At the heart of this site sits a single arginine, held by both chains of the antibody at once, with a loop of mostly uncharged residues beside it. The target is a DUF7661 family protein from Enterobacterales, and the binder is an antibody Fv, a heavy-chain and a light-chain variable domain. Nothing here was measured in a laboratory: the structures and the effects on binding are all computational predictions.

Target sequence: MMVFNVFGRTIGVKAAESGWKLYRVDLTENKHSPLRGYVIPPDVELNDLTQWLDDIFHEMATAENSEVKHLK

Starting design: VH: QVQLQQSGAELMKPGASVKISCKATGYTYTSSIIEWVKQRPGHGLEWIGEIDIGDGETHYNEKFKGKATFTADKSSNTAYMQLSSLTSEDSAVYYCARLGTGKEPGAFYWGQGTSVTVSS VL: DIKMTQSPSSMYASLGERVTITCKASQDDGSVFNWFQQKPGKSPKTLIYRANYLADGVPSRFSGSGSGQDYSLTISSLEYEDMGIYYCLQITSSLSTFGSGTKLEIK

Computed backbone of the complex, before any changes:
Amino acid sequence: MMVFNVFGRTIGVKAAESGWKLYRVDLTENKHSPLRGYVIPPDVELNDLTQWLDDIFHEMATAENSEVKHLK
Amino acid sequence: QVQLQQSGAELMKPGASVKISCKATGYTYTSSIIEWVKQRPGHGLEWIGEIDIGDGETHYNEKFKGKATFTADKSSNTAYMQLSSLTSEDSAVYYCARLGTGKEPGAFYWGQGTSVTVSS
Amino acid sequence: DIKMTQSPSSMYASLGERVTITCKASQDDGSVFNWFQQKPGKSPKTLIYRANYLADGVPSRFSGSGSGQDYSLTISSLEYEDMGIYYCLQITSSLSTFGSGTKLEIK
């Protein structure tokens, strides 16, 4: 599962048969839960995930948390 | 545009079981997750749960555990909901829905509804 | 757990009036919020998805706003075709919860 910092939130992305599944990730407790209602189109490529997450979650950006970073 | 085709109306007796189908036809990109929703006559919408057709993963509203059981046939792109031990409170229209992934990411696409009538 | 309060339960408004329907839900970071319209005998129709995005083919007089716990649907100028029942929906990690509905009638 790939992990991103999305404007200060930790979001996981996992490849699935129908596209990409999103998760809310807690790195401190090493736990994750489904992030339902958000759907990444199946034709979004790995290299485009950061931009897609930026576009979808851009309204969560703050001065303190202004970007999307691929963590691992 | 995605079309969700649900099975036809059912007239059932108390204590019976019924199985409703929801098949996706017409091609656009959609989530593999099918949402199931209940609406009694004169009542609002009530979420029953969901199934991922791709891997069979399910989530149920606790209120409907033991009442509703979801299954899927991946090869036919069809989800099923079985309602058991029917009572008059199960008389409702049942909808399936899917989330879009194309030009409207996260928008709901609704099936036409399946009417279930439980009569004594 | 999830509590959803949709207000008002019904309302009566004039043509051209600005109409606002509200839903108050539990705060769940990253939850999704949708609005639907339902006409008698019809399936629900998506109006707003992800809180403020207008669905394809929905008139621009409809708008959605809100975050956290407080969400609203606004019709800037009511038209006759807008009569119906409106529902909100919050999608969280484990549950989806509909508001109780708002019946909109025109004077």

Residues are numbered sequentially along each chain, not by an antibody scheme. The arginine is target R36. In the starting model, heavy-chain E35 and E50 form salt bridges with it and heavy-chain W47 packs against it. From the light chain, I91 packs on it, S96 hydrogen-bonds to it, and T92 and L95 reach it through their backbones. Nearby, target K21 faces three heavy-chain acids, D52, D55 and E57. Target G37, Y38 and V39 lie under heavy-chain L99 and T101 and light-chain V32, while light-chain D28 and D29 pair with target R24 and R9. Each round below changes one or two binder residues in the running best, which at first is this starting design.

The first round combines heavy-chain P105I, in the third heavy-chain loop (CDR-H3), with light-chain S31H, in CDR-L1. The double mutant ranks far higher than the start and becomes the running best. P105 has only slight contact with target V39, whereas I105 packs on Y38, V39 and I56. S31 also does little, while H31 packs on L35, R36 and Y38 and hydrogen-bonds to the backbone of R36. A greasy side chain plausibly suits the largely nonpolar surface near position 105, but this round cannot divide the credit between the two mutations.

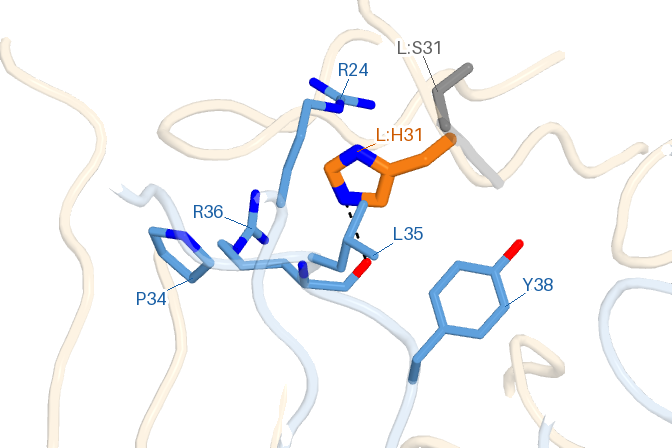
Light-chain S31H near target R24, P34, L35, R36 and Y38, with the old side chain in gray, the new one in orange and the target in blue. Dashes in these pictures mark polar contacts in a single prediction; the text goes by what most predictions agree on, which may be fewer bonds.

Round two tests heavy-chain T101D, also in CDR-H3. It ranks lower, so the running best stays. T101 hydrogen-bonds through its side chain to the backbone of target V39 and packs on P41; D101 keeps only slight contact with either. Heavy-chain I33 gains packing on V39, which does not make up the difference. The likely reason is that a charged acid is a poor match for a nonpolar patch with no positive partner in contact.

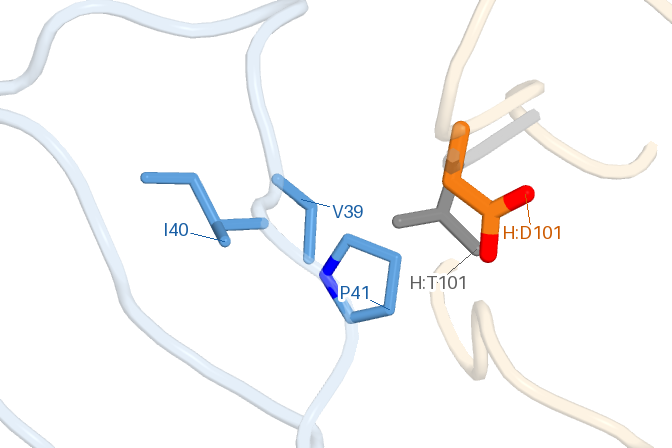
Heavy-chain T101D beside target V39, I40 and P41.

Round three joins heavy-chain E50F, in CDR-H2, + light-chain Y53R, in CDR-L2. The combination is predicted to weaken binding by a large margin and is set aside. E50 has a salt bridge with target R36, and F50 can only pack on it. R53, by contrast, gains salt bridges with target D55 and E59, where Y53 did little. Elsewhere, heavy-chain W47 loses its packing on R36 and E57 its salt bridge with K21. Giving up a negative charge opposite an arginine may be the costly part, though the pairing leaves that unproven.

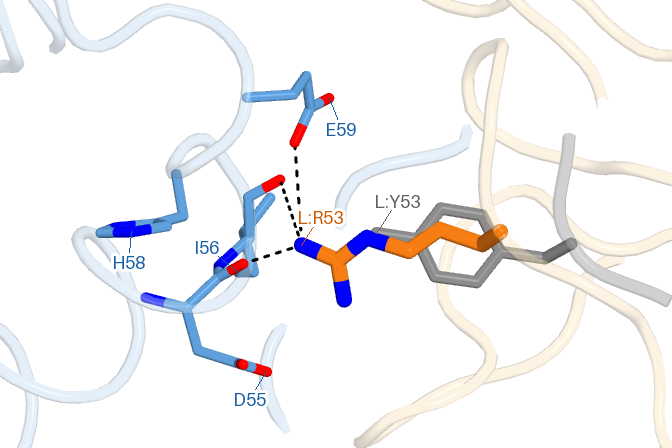
Light-chain Y53R near target D55, I56, H58 and E59.

Round four brings heavy-chain D52G, in CDR-H2, and light-chain S94I, in CDR-L3. By the score this pair is inferior, and the running best carries on unchanged. D52 hydrogen-bonds to target S18 and forms a salt bridge with K21; G52 has no side chain to do either. Position 94 has only marginal contact with R36 before and after. Heavy-chain D55 picks up a hydrogen bond to S18, yet the design still falls short, perhaps because K21 has lost one of its acidic partners.

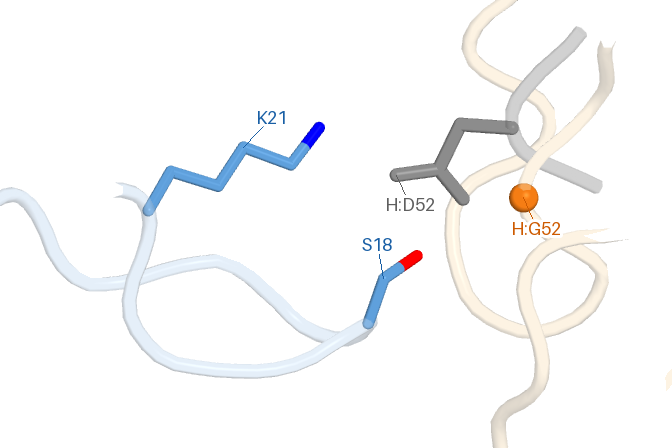
Heavy-chain D52G near target S18 and K21.

Round five sets heavy-chain G102S beside light-chain S96Y, in CDR-H3 and CDR-L3. The result ranks far lower and is not kept. In the running best, G102 lightly touches V39, P41 and W52, and S96 hydrogen-bonds to R36. The variant has no dependable predicted pose, so its new contacts cannot be read. Tyrosine is much larger than serine and may not fit beside R36, but G102S could equally be at fault.

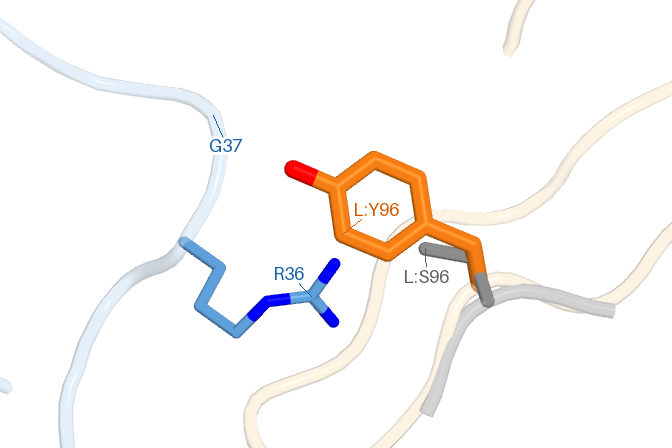
Light-chain S96Y laid onto the earlier design's pose, near target R36 and G37.

Round six makes one mutation, light-chain H31S, restoring the starting residue. It ranks higher than the running best and replaces it. The histidine's packing on L35, R36 and Y38 disappears, as does its hydrogen bond to the R36 backbone, and S31 has only slight contact with Y38. Nothing in the contacts explains the gain. The comparison is still valuable: this design differs from the start only by P105I, so the large improvement of round one does not depend on the histidine.

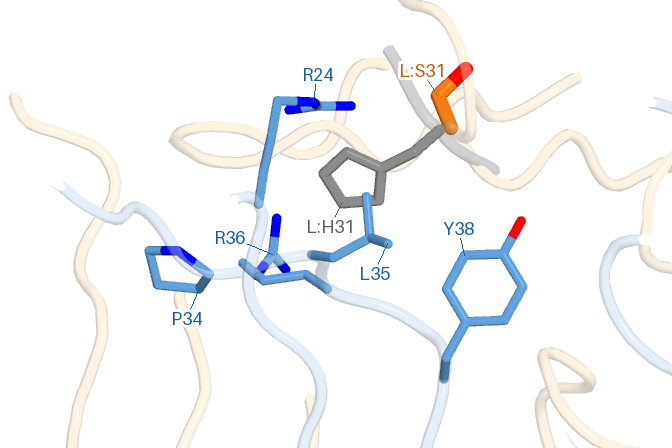
Light-chain H31S near target R24, P34, L35, R36 and Y38.

Round seven tries heavy-chain I105L + light-chain S96K. It is expected to be a far weaker binder, and the running best remains. I105 packs on Y38, W52 and I56, and S96 hydrogen-bonds to R36; in the variant neither position can be placed with confidence. Leucine is as nonpolar as isoleucine and about the same size, so a likelier suspect is lysine, whose positive charge would sit near that of R36. The paired design cannot settle it.

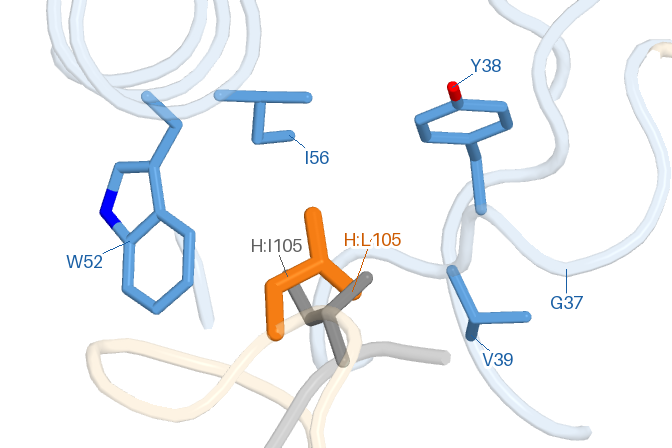
Heavy-chain I105L near target G37, Y38, V39, W52 and I56.

Round eight changes heavy-chain Y29R, in CDR-H1, and G54F, in CDR-H2. The pair ranks lower and is dropped. Y29 packs on target P42 and D43 and hydrogen-bonds to D43, whereas R29 makes no lasting contact, despite carrying a charge opposite to that of D43. F54 does gain packing on E17 and S18, where G54 offered little. One reading is that the aromatic ring lost at position 29 matters more than the one gained at 54.

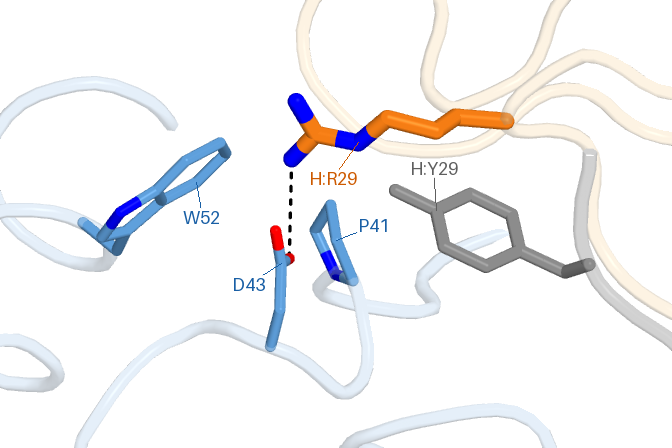
Heavy-chain Y29R near target P41, D43 and W52, with the old binder laid onto the new pose.

Round nine returns to position 52 with heavy-chain D52I, accompanied by heavy-chain G102A. Binding is predicted to weaken greatly, and the running best holds. I52 loses both the hydrogen bond to S18 and the salt bridge with K21, while A102, like G102, makes only light contact. The salt bridge between heavy-chain E35 and R36 also vanishes. An uncharged isoleucine cannot answer the charge on K21, which fits the result of D52G, though both came with a partner.

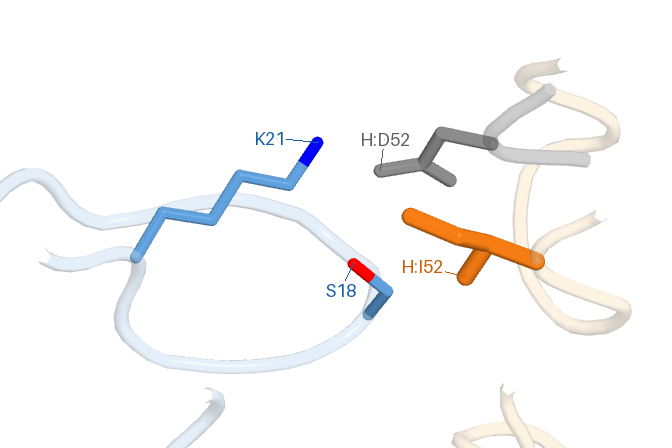
Heavy-chain D52I near target S18 and K21.

Round ten is a single mutation in CDR-L2, light-chain R50W. It proves far inferior by the score, and the running best is untouched. R50 packs on target Y38; W50 has no reliable modelled position, so there are no new contacts to weigh. Because nothing else changes, the loss belongs to this substitution. Tryptophan is bulky and uncharged, and either property might be the problem.

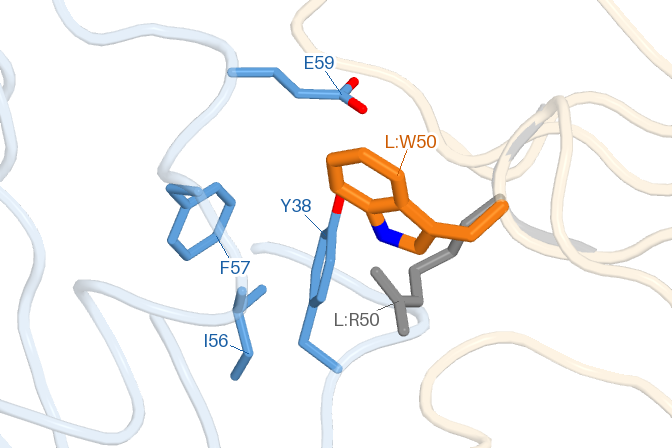
Light-chain R50W laid onto the earlier design's pose, near target Y38, I56, F57 and E59.

Round eleven pairs light-chain D29E, in CDR-L1, with S93W, in CDR-L3. This version ranks far lower and goes no further. D29 hydrogen-bonds to target R24 through its backbone, and E29 makes no stable contact. W93 packs on S33 and P34, a little more than S93, which reaches P34 alone. Across the interface, heavy-chain Y29 loses its contacts with P42 and D43. Charge is the same in aspartate and glutamate, so added size at one or both positions is the more plausible culprit.

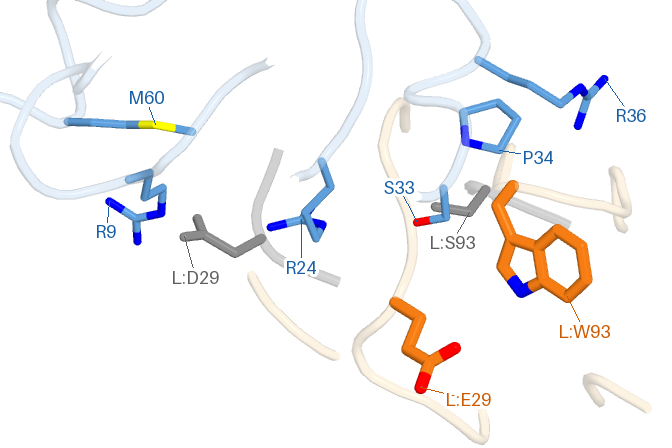
Light-chain S93W and D29E near target R9, R24, S33, P34, R36 and M60.

Round twelve introduces light-chain G30L, in CDR-L1, and brings back light-chain Y53R. Together they are expected to make a stronger binder, and the double mutant becomes the running best. G30 only brushes R24, but L30 packs on R9, R24, L35, F57 and M60, with a backbone hydrogen bond to Y38. R53 forms a salt bridge with E59. Both changes look chemically apt, a nonpolar side chain among nonpolar neighbors and a positive charge facing a negative one, but their shares cannot be separated.

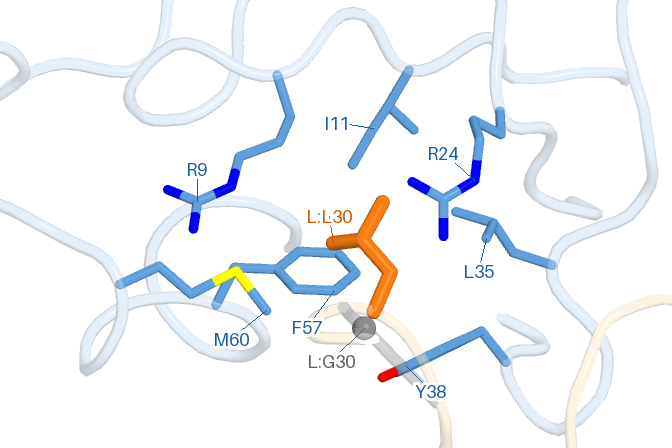
Light-chain G30L near target R9, I11, R24, L35, Y38, F57 and M60.

Round thirteen takes heavy-chain Y29F + G106R, in CDR-H1 and CDR-H3. The outcome is a far lower rank, and the running best survives. F29 loses the packing on P42 and D43. G106 shares a backbone hydrogen bond with target G37; R106 packs on Y38 instead. Heavy-chain D52 also loses its hydrogen bond to S18, and K74 its salt bridge with E17. Arginine is far larger than glycine, which may disturb this close backbone contact.

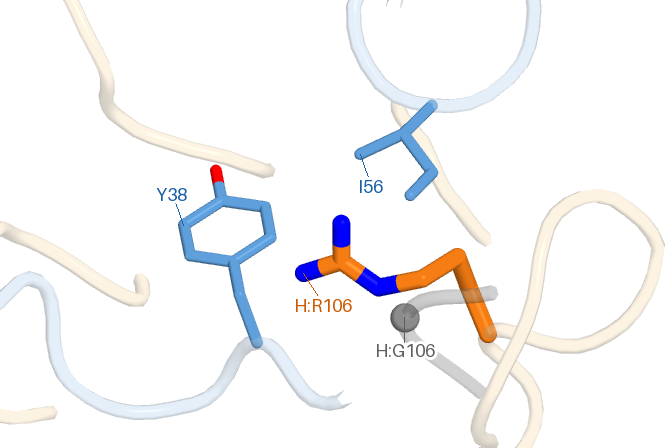
Heavy-chain G106R near target Y38 and I56, with the old binder laid onto the new pose.

Round fourteen replaces one nonpolar residue with another, light-chain I91M, in CDR-L3. It ranks about level with the running best, which is retained. Both I91 and M91 pack on R36 and G37, and the small exchanges elsewhere favor neither version clearly. Similar size and polarity probably account for the tie.

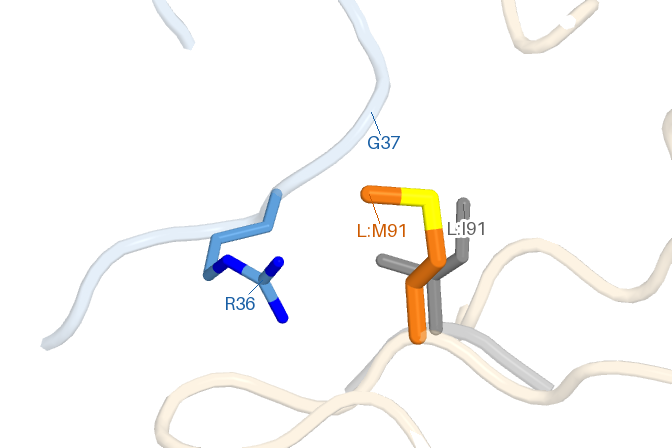
Light-chain I91M near target R36 and G37.

Round fifteen couples heavy-chain Y29P with light-chain R53M. The pair ranks lower, leaving the running best in place. P29 loses the packing on P42 and D43, and M53 loses the salt bridge with E59. Light-chain R50 also gives up its hydrogen bond to the I56 backbone. Methionine has no charge to offer E59, a sensible partial explanation that cannot be isolated from the change at 29.

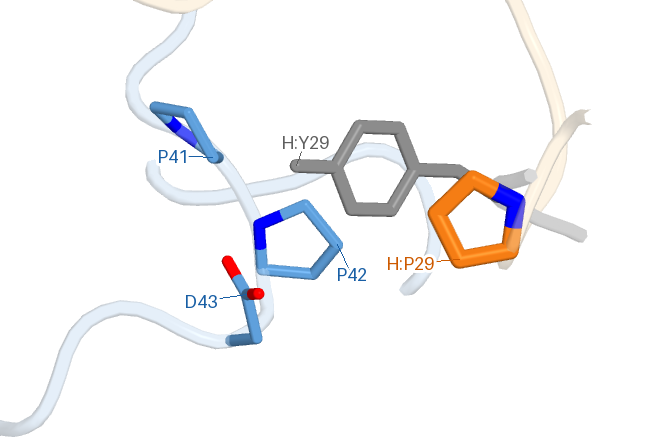
Heavy-chain Y29P near target P41, P42 and D43.

The overall best is therefore the design from round twelve, which differs from the start by heavy-chain P105I and light-chain G30L and Y53R. It is predicted to be a far stronger binder than the start, with a confidently modelled interface; whether it binds in reality is unknown.

Best design: VH: QVQLQQSGAELMKPGASVKISCKATGYTYTSSIIEWVKQRPGHGLEWIGEIDIGDGETHYNEKFKGKATFTADKSSNTAYMQLSSLTSEDSAVYYCARLGTGKEIGAFYWGQGTSVTVSS VL: DIKMTQSPSSMYASLGERVTITCKASQDDLSVFNWFQQKPGKSPKTLIYRANRLADGVPSRFSGSGSGQDYSLTISSLEYEDMGIYYCLQITSSLSTFGSGTKLEIK

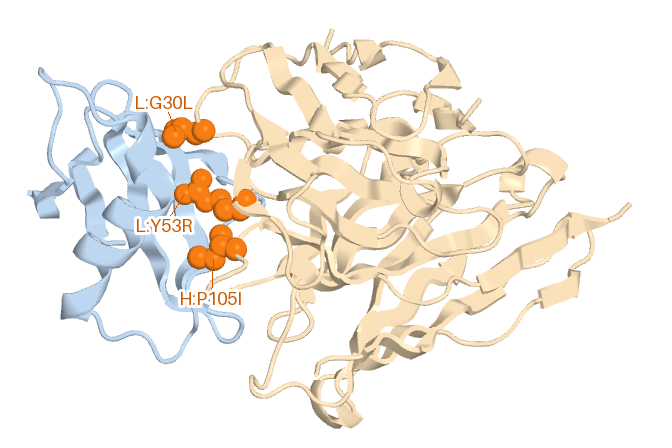
The whole final complex, with the target in pale blue, the binder in pale orange and the side chains that differ from the start as orange spheres.

What does this target want from a binder? The predictions favor surrounding R36 with heavy-chain acids at 35 and 50, a nonpolar light-chain residue at 91, where isoleucine and methionine do equally well, and a small polar serine at light-chain 96. Tyrosine and lysine at 96 both appear in failed pairs. For K21, they favor keeping the acids at heavy-chain 52, 55 and 57; both uncharged replacements at 52 rank lower, though never tested alone.

The clearest single gain is isoleucine in place of proline at heavy-chain 105, against Y38, V39, W52 and I56. Close by, threonine is preferred to aspartate at 101, and glycine looks safest at 102 and 106, with the doubt that paired mutations leave. Tyrosine at heavy-chain 29 seems worth keeping: arginine, phenylalanine and proline all lose its contacts with P42 and D43, each in a lower-ranked pair.

On the light chain, the predictions favor arginine at 50, serine over histidine at 31, and leucine at 30 together with arginine at 53 facing E59. Arginine at 53 also appears in a poor pair with E50F, so it is no remedy for a loss elsewhere. The things to avoid are uncharged residues opposite K21, an acid against the V39 and P41 patch, and bulk at light-chain 50. Above all, a new contact is not in itself an improvement: several lower-ranked designs gained some, and removing the histidine at 31 helped while costing several.